# Recognizing a Charged, Greasy Ridge on Ribonuclease Z

The target was ribonuclease Z from an unclassified member of the Flavobacteriaceae, in a sequence that may be only one domain of the protein. Ribonuclease Z enzymes are best known for trimming the 3′ ends of transfer RNA precursors. The binder was an antibody Fv, a heavy-chain and a light-chain variable domain, numbered sequentially along each chain.

Binding effects were inferred from modelled complexes and how well their interfaces scored; neither structures nor outcomes were measured.

Target sequence: MTFESKENTTIITCKDSDIIGRPFRDEIKRKYKSFSSHNIVVDLSLIKPVLSKHIKDFIELAGHHKNLNNKSFVIVTGPISLKRLPEGLTVVPTLHEALDTVEIEEIERDLGI

Starting antibody, heavy chain then light chain: VH: QVQLKESGPGLVAPSQSLSITCTVSGFSLRFYYVNWVRQPPGKGLEWLGMIAHRGYTFYNSALKSRLSISKDNSKSQVFLKMNSLHTDDTARYYCARAESGTLDYWGQGTTLTVSS VL: DIQMTQSPASLSASVGETVTITCRASGNIGNTLAWYQQKQGKSPQLLVYYVDFRDDGVPSRFSGSGSGTQYSLKINSLQPEDFGSYYCQHTVFGPSTFGGGTKLEIK

Predicted starting complex, target first:
């Protein structure tokens, strides 16, 4: 996996050599302190196919990050069935849309809402 | 089961204000954007605005001065208000859930007629 | 702001024919495009998003294509239940735009 940080956002990219699912999530958790104050974007779009089980592994980490650190957590998957997405996770098909979502959520935080 | 349902006054006089309520079920307004779209009789779809997870709004720039969108997450309701109604505002008004910018579930719509 | 120009505005075709509806964006939209079907007297329904990804339950005779500023919806082997109106949309987190619509009538 690779980590790119720009301003207050860390983009974590899943590479073909990574083991998607719990091993990938657990590696992110191991390094979490180094970016816990940032908005987080997890880019899975290089992996085809992405399954709903791979996304669901992030429910706990995303909830922790959003609720305790008050920062965005967004997953990028490419196109995926909209009906199978878990509530409580922010899932978008492209990195561009993930960064737009982070920006909107930053505006909402700055407004105190 | 995801559902959205619009409820409005049906008939309103010109120059008055509109209030339409979208009641949702099967999902939380904290996790989804909701869009408002209208359709005048025999015409196409016109996007009006949307409300984000915590209440930030975007509006159609041509209508922005007359529109207000708000919500109450605890009541599962989204509100559309429009001031200074004109006969051209006669349309069917829809609310729709957005998933990744795509409107995946729509309400049945409610008809507003602006007439003396 | 992106403008969506949809053509044709109306189209008549026979059952079994193949039709194509086009949508042109005023600038590059990066494949953030959806197609909706609206049957007479009903709400719009999602058909296709991200250019070519069919929503669950949409028949395979519907196919989307395009990139950049040019996008199309193709309906192969037209069926009686396919008549109605079709709309493209620039799917965005922000001010959104629909195409003008295409009314598809079955001869």
């Amino acid at each position: 996996m690779t980590f790119e940080s720009k301003e207050n956002t860390t983009i974590i990219t899943c590479k073909d050599s990574d083991i998607i699912g719990r091993p990938f999530r657990d590696e992110i958790k191991r390094k979490y302190k180094s970016f816990s104050s940032h908005n987080i974007v997890v880019d899975l779009s290089l992996i085809k196919p992405v399954l709903s089980k791979h996304i669901k592994d992030f429910i706990e980490l995303a909830g922790h990050h959003k609720n305790l650190n008050n920062k965005s957590f967004v997953i990028v998957t490419g196109p995926i069935s909209l009906k199978r997405l878990p509530e409580g996770l922010t899932v978008v098909p492209t990195l561009h849309e993930a960064l737009d979502t982070v920006e909107i959520e930053e505006i909402e935080r700055d407004l105190g809402i | 089961q995801v559902q959205l349902k619009e409820s409005g006054p049906g008939l309103v006089a010109p120059s008055q204000s509109l209030s339409i309520t979208c009641t949702v079920s099967g999902f939380s307004l904290r996790f989804y954007y909701v869009n408002w779209v209208r359709q005048p009789p025999g015409k196409g779809l016109e996007w009006l605005g949307m409300i984000a997870h915590r209440g930030y709004t975007f509006y159609n720039s041509a209508l922005k001065s007359r529109l207000s969108i708000s919500k109450d997450n605890s009541k599962s309701q989204v509100f559309l208000k429009m001031n200074s109604l004109h006969t051209d505002d006669t349309a069917r008004y829809y609310c729709a859930r957005a998933e990744s910018g795509t409107l995946d579930y729509w309400g049945q719509g409610t008809t507003l007629t602006v007439s003396s | 702001d992106i403008q969506m120009t949809q053509s044709p505005a109306s189209l008549s075709a026979s059952v079994g024919e193949t039709v194509t509806i086009t949508c042109r964006a005023s600038g590059n939209i990066g494949n953030t495009l959806a197609w909706y079907q609206q049957k007479q007297g009903k709400s719009p329904q999602l058909l296709v998003y991200y250019v070519d990804f069919r929503d669950d339950g949409v028949p395979s005779r519907f196919s989307g294509s395009g990139s950049g500023t040019q996008y199309s919806l193709k309906i192969n082997s037209l069926q009686p239940e396919d008549f109605g109106s079709y709309y493209c949309q620039h799917t965005v987190f922000g001010p959104s735009t629909f195409g003008g619509g295409t009314k598809l009538e079955i001869k």

The site posed a mixed chemical problem. Target residues Leu82, Leu85, Ile104, Ile107, Leu111 and Ile113 offered greasy surface, but acidic Glu87, Glu97, Glu105 and Glu108 lay among them, with basic Lys83 and Arg84 near one edge. A binder had to cover the hydrophobic parts while satisfying the charges and exposed backbone. In the starting model, the heavy chain covered the Glu87, Ile104 and Glu108 regions, while the light chain lay over Pro79 to Lys83 and reached Ile104 through Phe93.

## Heavy-chain Y33V + light-chain Y49D

For the Y33V + Y49D variant, the interface with the target was predicted to bind far worse. Heavy-chain Tyr33 had packed against target Ile104. Light-chain Tyr49 had packed on Pro79 and Leu82 and hydrogen-bonded to the backbone of Ile80. Neither new side chain could be placed reliably. Exchanging an aromatic ring for a charged carboxylate beside proline and leucine probably hurt, but the pair leaves the blame undivided. The starting design remained the running best.

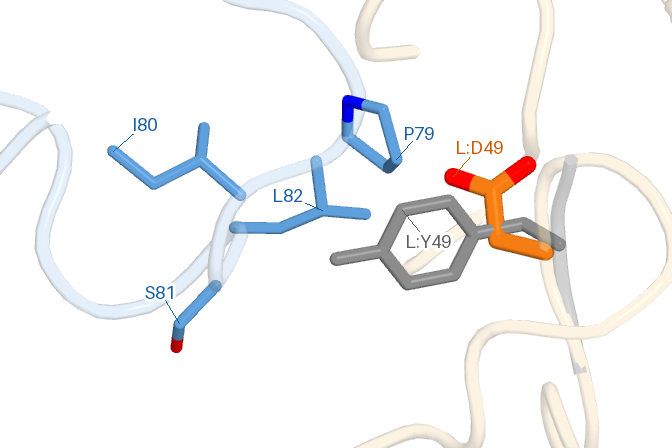
Light-chain Y49D laid onto the earlier design's pose, near target Pro79, Ile80, Ser81 and Leu82; the old side chain is gray, the new one orange and the target residues blue. The close-ups each come from a single predicted structure, whose polar contacts are dashed; the text goes by what most predictions agree on, which may be fewer bonds.

## Heavy-chain D104Q + light-chain D56N

The D104Q + D56N form of the binder was predicted to grip the target far less tightly. Heavy-chain Asp104 had made only slight contact with target Leu82, whereas light-chain Asp56 had hydrogen-bonded to Ser81 and packed on Lys83. The model gave no dependable position for either replacement. Losing a negative charge near Lys83 may have contributed, though neither edit was tested alone. The starting design was kept.

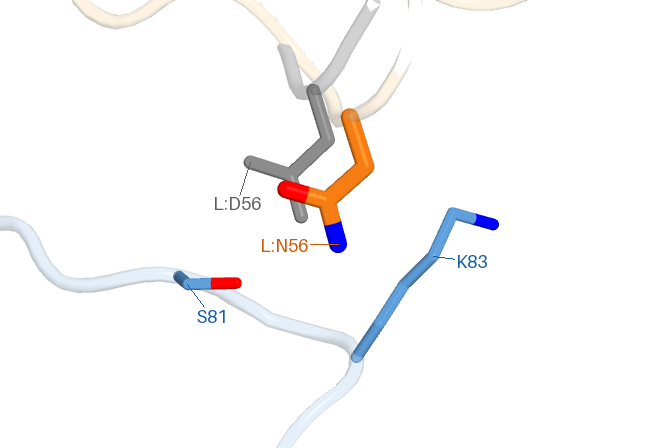
Light-chain D56N beside target Ser81 and Lys83.

## Heavy-chain F31S

The F31S variant's predicted affinity for the target decreased greatly. Heavy-chain Phe31 had packed over target Glu87 and Gly88, and Ser31 had no trustworthy placement there. With only one edit, the loss can be assigned to this position: serine is probably too small and polar to replace the ring's surface. The starting design still stood as the running best.

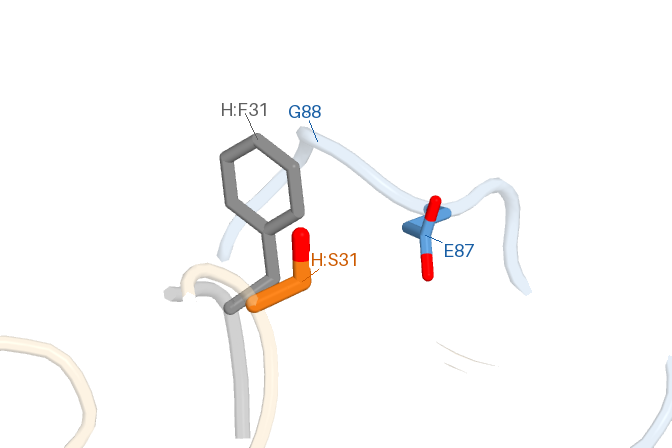
Heavy-chain F31S laid onto the earlier design's pose, near target Glu87 and Gly88.

## Heavy-chain G101S + T102V

For the G101S + T102V variant, the interface with the target was predicted to bind better. Heavy-chain Gly101 had made no steady contact; Ser101 hydrogen-bonded to target Glu97. Position 102 touched Leu82 only lightly before and after. Nearby, Ser100 exchanged its bond to the Val91 backbone for one to Glu97, while Glu99 bonded to that backbone and gave up packing on Leu82. Tyr33 also lost its packing on Ile104. A hydroxyl facing a carboxylate is a plausible source of the gain, but the edits were not separated. Both were carried forward in the new running best.

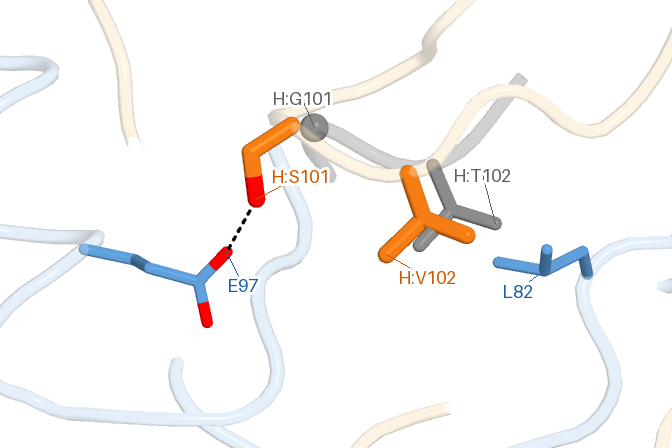
Heavy-chain G101S + T102V, with target Leu82 and Glu97.

## Heavy-chain Y56N + light-chain Y50N

The Y56N + Y50N form of the binder was predicted to grip the target far less tightly. Heavy-chain Tyr56 had packed on target Ile107, Glu108 and Leu111, with its backbone bonded to Glu108. Light-chain Tyr50 had packed on Pro79 and Thr94. Neither asparagine settled into a credible position. Two short polar side chains probably could not cover the surface held by two tyrosines, whatever each one's share of the loss. The running best was unchanged.

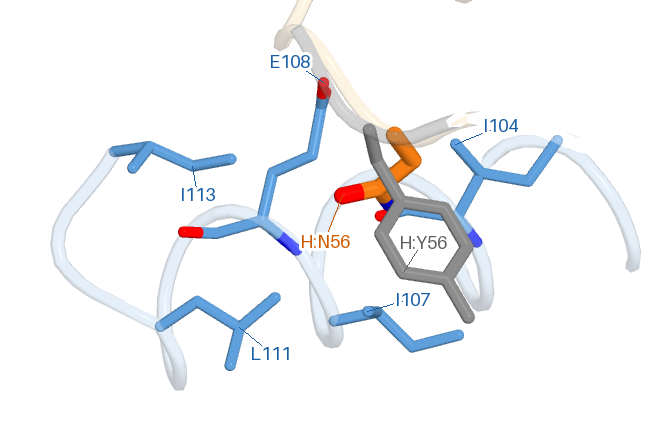
Heavy-chain Y56N laid onto the earlier design's pose, around target Ile104, Ile107, Glu108, Leu111 and Ile113.

## Heavy-chain G55M + light-chain Y49L

The G55M + Y49L variant's predicted affinity for the target decreased greatly. Heavy-chain Met55 kept the backbone hydrogen bond to target Glu108 and added packing on Ile113. Light-chain Leu49 still packed on Leu82, but lost Pro79 and the hydrogen bond to the Ile80 backbone. Leucine has no polar group to replace tyrosine's hydroxyl, which may explain part of the loss; any cost of Met55 remains hidden. Neither edit was retained.

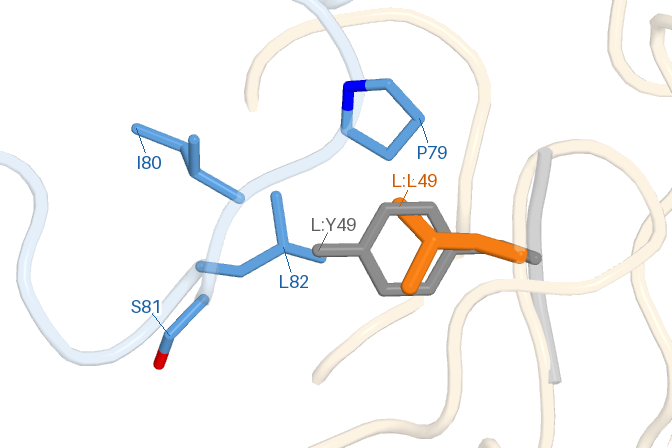
Light-chain Y49L near target Pro79, Ile80, Ser81 and Leu82.

## Heavy-chain F31S + R54V

For the F31S + R54V variant, the interface with the target was predicted to bind far worse. Phe31 had again covered target Glu87 and Gly88. Arg54 had packed on Glu108 and Ile113, with its backbone bonded to Glu108. Both replacements lacked a reliable pose. F31S had already been predicted to be very harmful alone in the starting design, so this result says little about R54V by itself, although valine cannot supply arginine's positive charge near Glu108. The running best stayed in place.

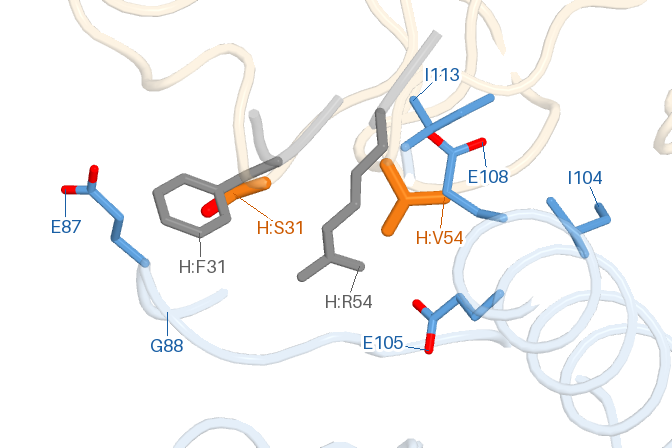
Heavy-chain F31S + R54V near target Glu87, Gly88, Ile104, Glu105, Glu108 and Ile113.

## Heavy-chain F31Q

The F31Q form of the binder was predicted to grip the target less tightly. Gln31 made only glancing contact with target Gly88, where Phe31 had covered both Glu87 and Gly88. The backbone hydrogen bond from heavy-chain Ser28 to Glu87 also disappeared. Glutamine is longer than serine but still polar and nonaromatic, so it probably made a poor substitute for the phenyl ring. Phe31 remained in the running best.

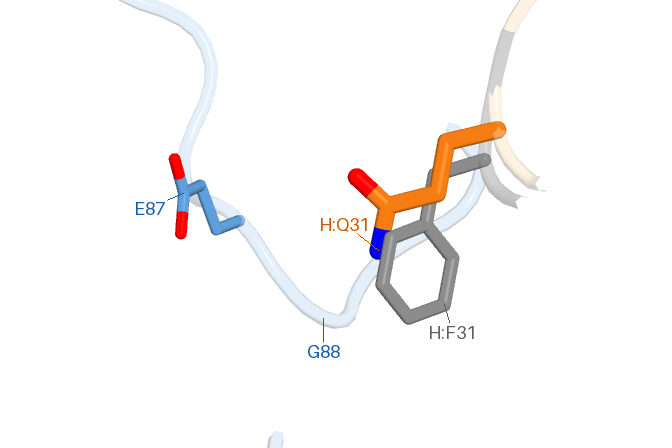
Heavy-chain F31Q near target Glu87 and Gly88.

## Heavy-chain H53R + S101Y

The H53R + S101Y variant's predicted affinity for the target decreased. This happened despite new contacts: Arg53 formed a salt bridge with target Glu105 and both packed on and hydrogen-bonded to Thr90, while Tyr101 packed on Val92 and Glu97 and hydrogen-bonded to Thr101. In exchange, Ser100 lost its bond to Glu97 and Asp104 its packing on Leu82. The contact changes alone do not settle why the balance was unfavorable; perhaps the bulkier tyrosine disturbed its neighbors. The earlier residues were kept.

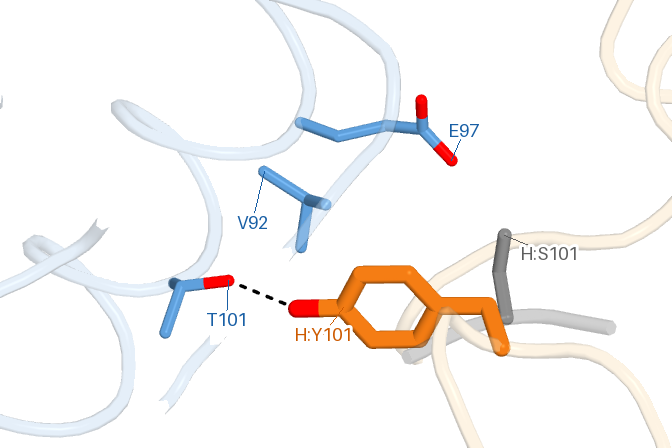
Heavy-chain S101Y near target Val92, Glu97 and Thr101.

## Heavy-chain Y33W + G55R

For the Y33W + G55R variant, the interface with the target was predicted to bind far worse. Trp33 packed on target Ile104, where Tyr33 had only brushed Thr101. Arg55, however, merely grazed Glu108 and Ile113, and the backbone bond from position 55 to Glu108 was gone. Heavy-chain Arg54 also sat near target Arg109, an unfavorable pairing of like charges. That repulsion may have added to the loss, but the edits cannot be judged separately. The running best did not change.

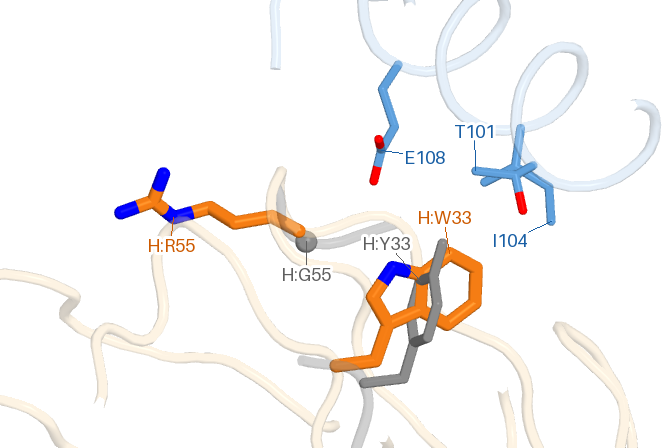
Heavy-chain Y33W + G55R near target Thr101, Ile104 and Glu108.

## Heavy-chain S101A + light-chain F93W

The S101A + F93W form of the binder was predicted to grip the target far less tightly. Heavy-chain Ala101 lost the hydrogen bond to target Glu97 and left only faint contact. Light-chain Trp93 still packed on Asp100 and Ile104, but no longer on Thr101. Tyr33 regained packing on Ile104, without rescuing the prediction. Alanine's missing hydroxyl offers one likely reason, though tryptophan's larger ring may also have mattered. Ser101 and Phe93 stayed.

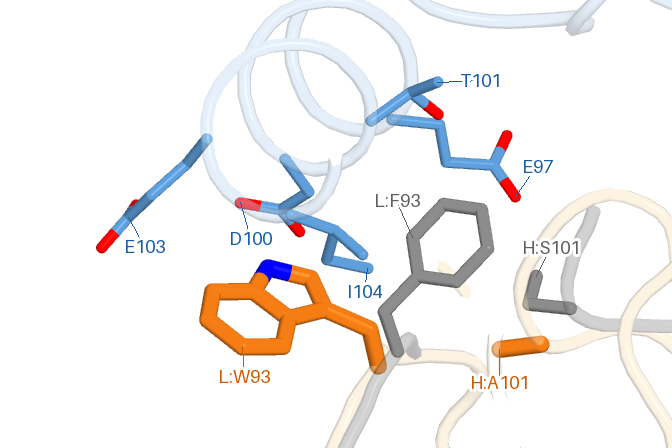
Heavy-chain S101A + light-chain F93W near target Glu97, Asp100, Thr101, Glu103 and Ile104.

## Heavy-chain Y56N + F58V

The Y56N + F58V variant's predicted affinity for the target decreased greatly. Tyr56 had covered target Ile107, Glu108 and Leu111, while Phe58 had packed on Ile104. Neither replacement held a position the model could support. Both edits removed aromatic surface from a largely hydrophobic area, a probable disadvantage that cannot be divided between them. The running best was retained.

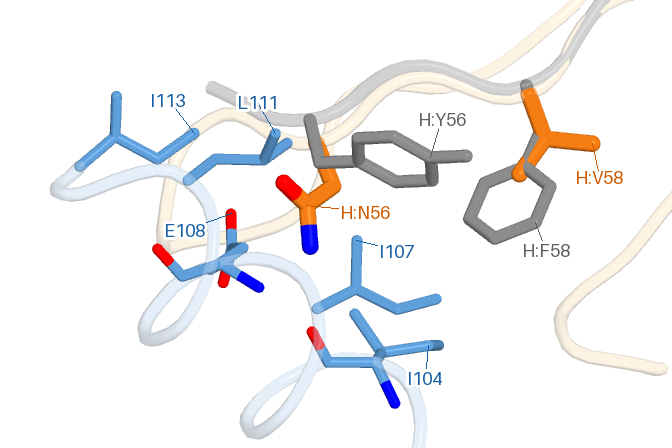
Heavy-chain Y56N + F58V laid onto the earlier design's pose, near target Ile104, Ile107, Glu108, Leu111 and Ile113.

## Heavy-chain Y56I + light-chain Y49Q

For the Y56I + Y49Q variant, the interface with the target was predicted to bind worse. Heavy-chain Ile56 preserved packing on target Ile107 and Glu108 and the backbone bond to Glu108, but lost Leu111. Light-chain Gln49 kept its bond to the Ile80 backbone and its packing on Leu82, but lost Pro79. The replacements mimicked part of each tyrosine, yet the missing aromatic surface probably still cost something. Both tyrosines remained.

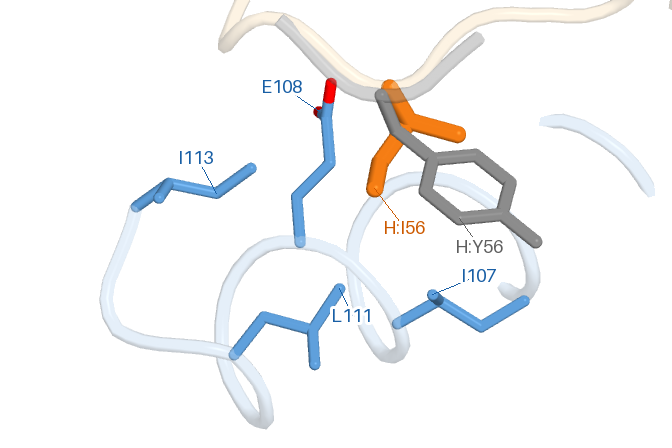
Heavy-chain Y56I near target Ile107, Glu108, Leu111 and Ile113.

## Light-chain F93L

The F93L form of the binder was predicted to grip the target more tightly. Leu93 kept Phe93's packing on target Asp100, Thr101 and Ile104 and added Glu97. Heavy-chain Ser100 also packed on Glu97, and the Ser101 backbone hydrogen-bonded to it. The improvement belongs to this single edit; leucine's smaller, still hydrophobic side chain may have fitted better among these residues. F93L joined the running best.

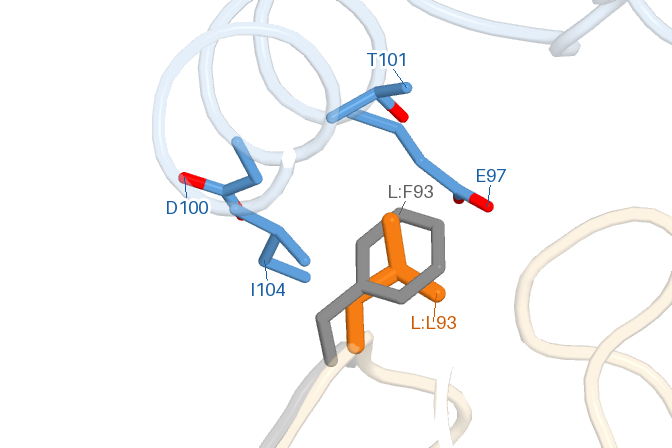
Light-chain F93L near target Glu97, Asp100, Thr101 and Ile104.

## Heavy-chain E99Q + light-chain D55E

The E99Q + D55E variant's predicted affinity for the target increased. Heavy-chain Gln99 kept packing on target Leu85 and gained a hydrogen bond to the Leu89 backbone. Light-chain Asp55 had formed a salt bridge with Lys83; Glu55 instead packed across Ser81, Leu82 and Lys83 and hydrogen-bonded to Ser81 and the Leu82 backbone. Arg54 also bonded to Asn70, and Tyr49 gained packing on Ile80 and Pro93. Glutamate's extra length may have helped it reach more of the surface, but the two edits share the credit. Both were carried forward.

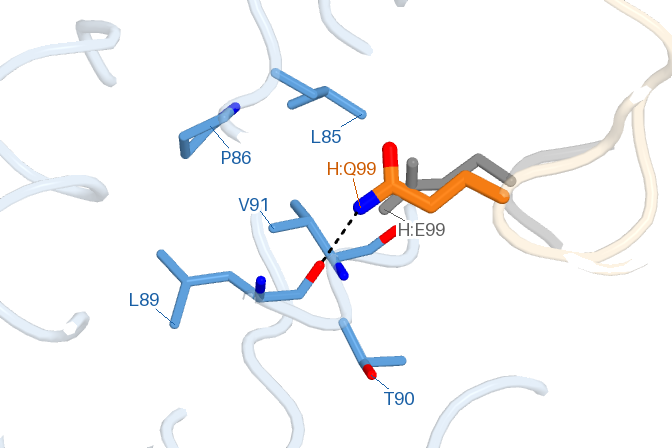
Heavy-chain E99Q near target Leu85, Pro86, Leu89, Thr90 and Val91.

## The final complex

The overall best design combined heavy-chain E99Q, G101S and T102V with light-chain D55E and F93L. It was predicted to bind far better than the starting antibody.

Final antibody, heavy chain then light chain: VH: QVQLKESGPGLVAPSQSLSITCTVSGFSLRFYYVNWVRQPPGKGLEWLGMIAHRGYTFYNSALKSRLSISKDNSKSQVFLKMNSLHTDDTARYYCARAQSSVLDYWGQGTTLTVSS VL: DIQMTQSPASLSASVGETVTITCRASGNIGNTLAWYQQKQGKSPQLLVYYVDFREDGVPSRFSGSGSGTQYSLKINSLQPEDFGSYYCQHTVLGPSTFGGGTKLEIK

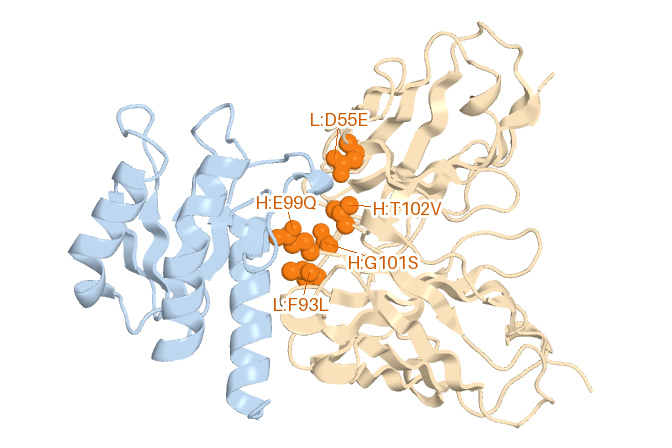
The whole final complex, with the target pale blue, the binder pale orange and the side chains that differ from the start shown as orange spheres.

## What this target wants from a binder

The predictions favor an aromatic anchor at heavy-chain position 31, over target Glu87 and Gly88. This is the firmest lesson about what to keep, since serine and glutamine each lost when tried alone. They also favor tyrosine at heavy-chain 56, against Ile107, Glu108 and Leu111, and at light-chain 49, against Pro79 and Leu82 with a bond to the Ile80 backbone. Every replacement at those two positions lost, but always alongside another edit.

Near Glu97, small hydroxyl side chains at heavy-chain 100 and 101 looked suitable; alanine and tyrosine at 101 appeared only in losing pairs. At light-chain 93, leucine was favored over phenylalanine in a direct comparison, while tryptophan lost in company. Around Ser81 and Lys83, acidic residues at light-chain 55 and 56 fitted the predicted contacts, with glutamate at 55 supported only as part of a pair. Glutamine at heavy-chain 99 carries the same caution.

The predictions advise against trimming the aromatic anchors to small or polar residues. They also give reason for caution about bulk at heavy-chain 55, where glycine's backbone met Glu108 and both methionine and arginine lost in pairs. Finally, added contacts were no guarantee: even a new salt bridge to Glu105 came in a variant predicted to bind worse.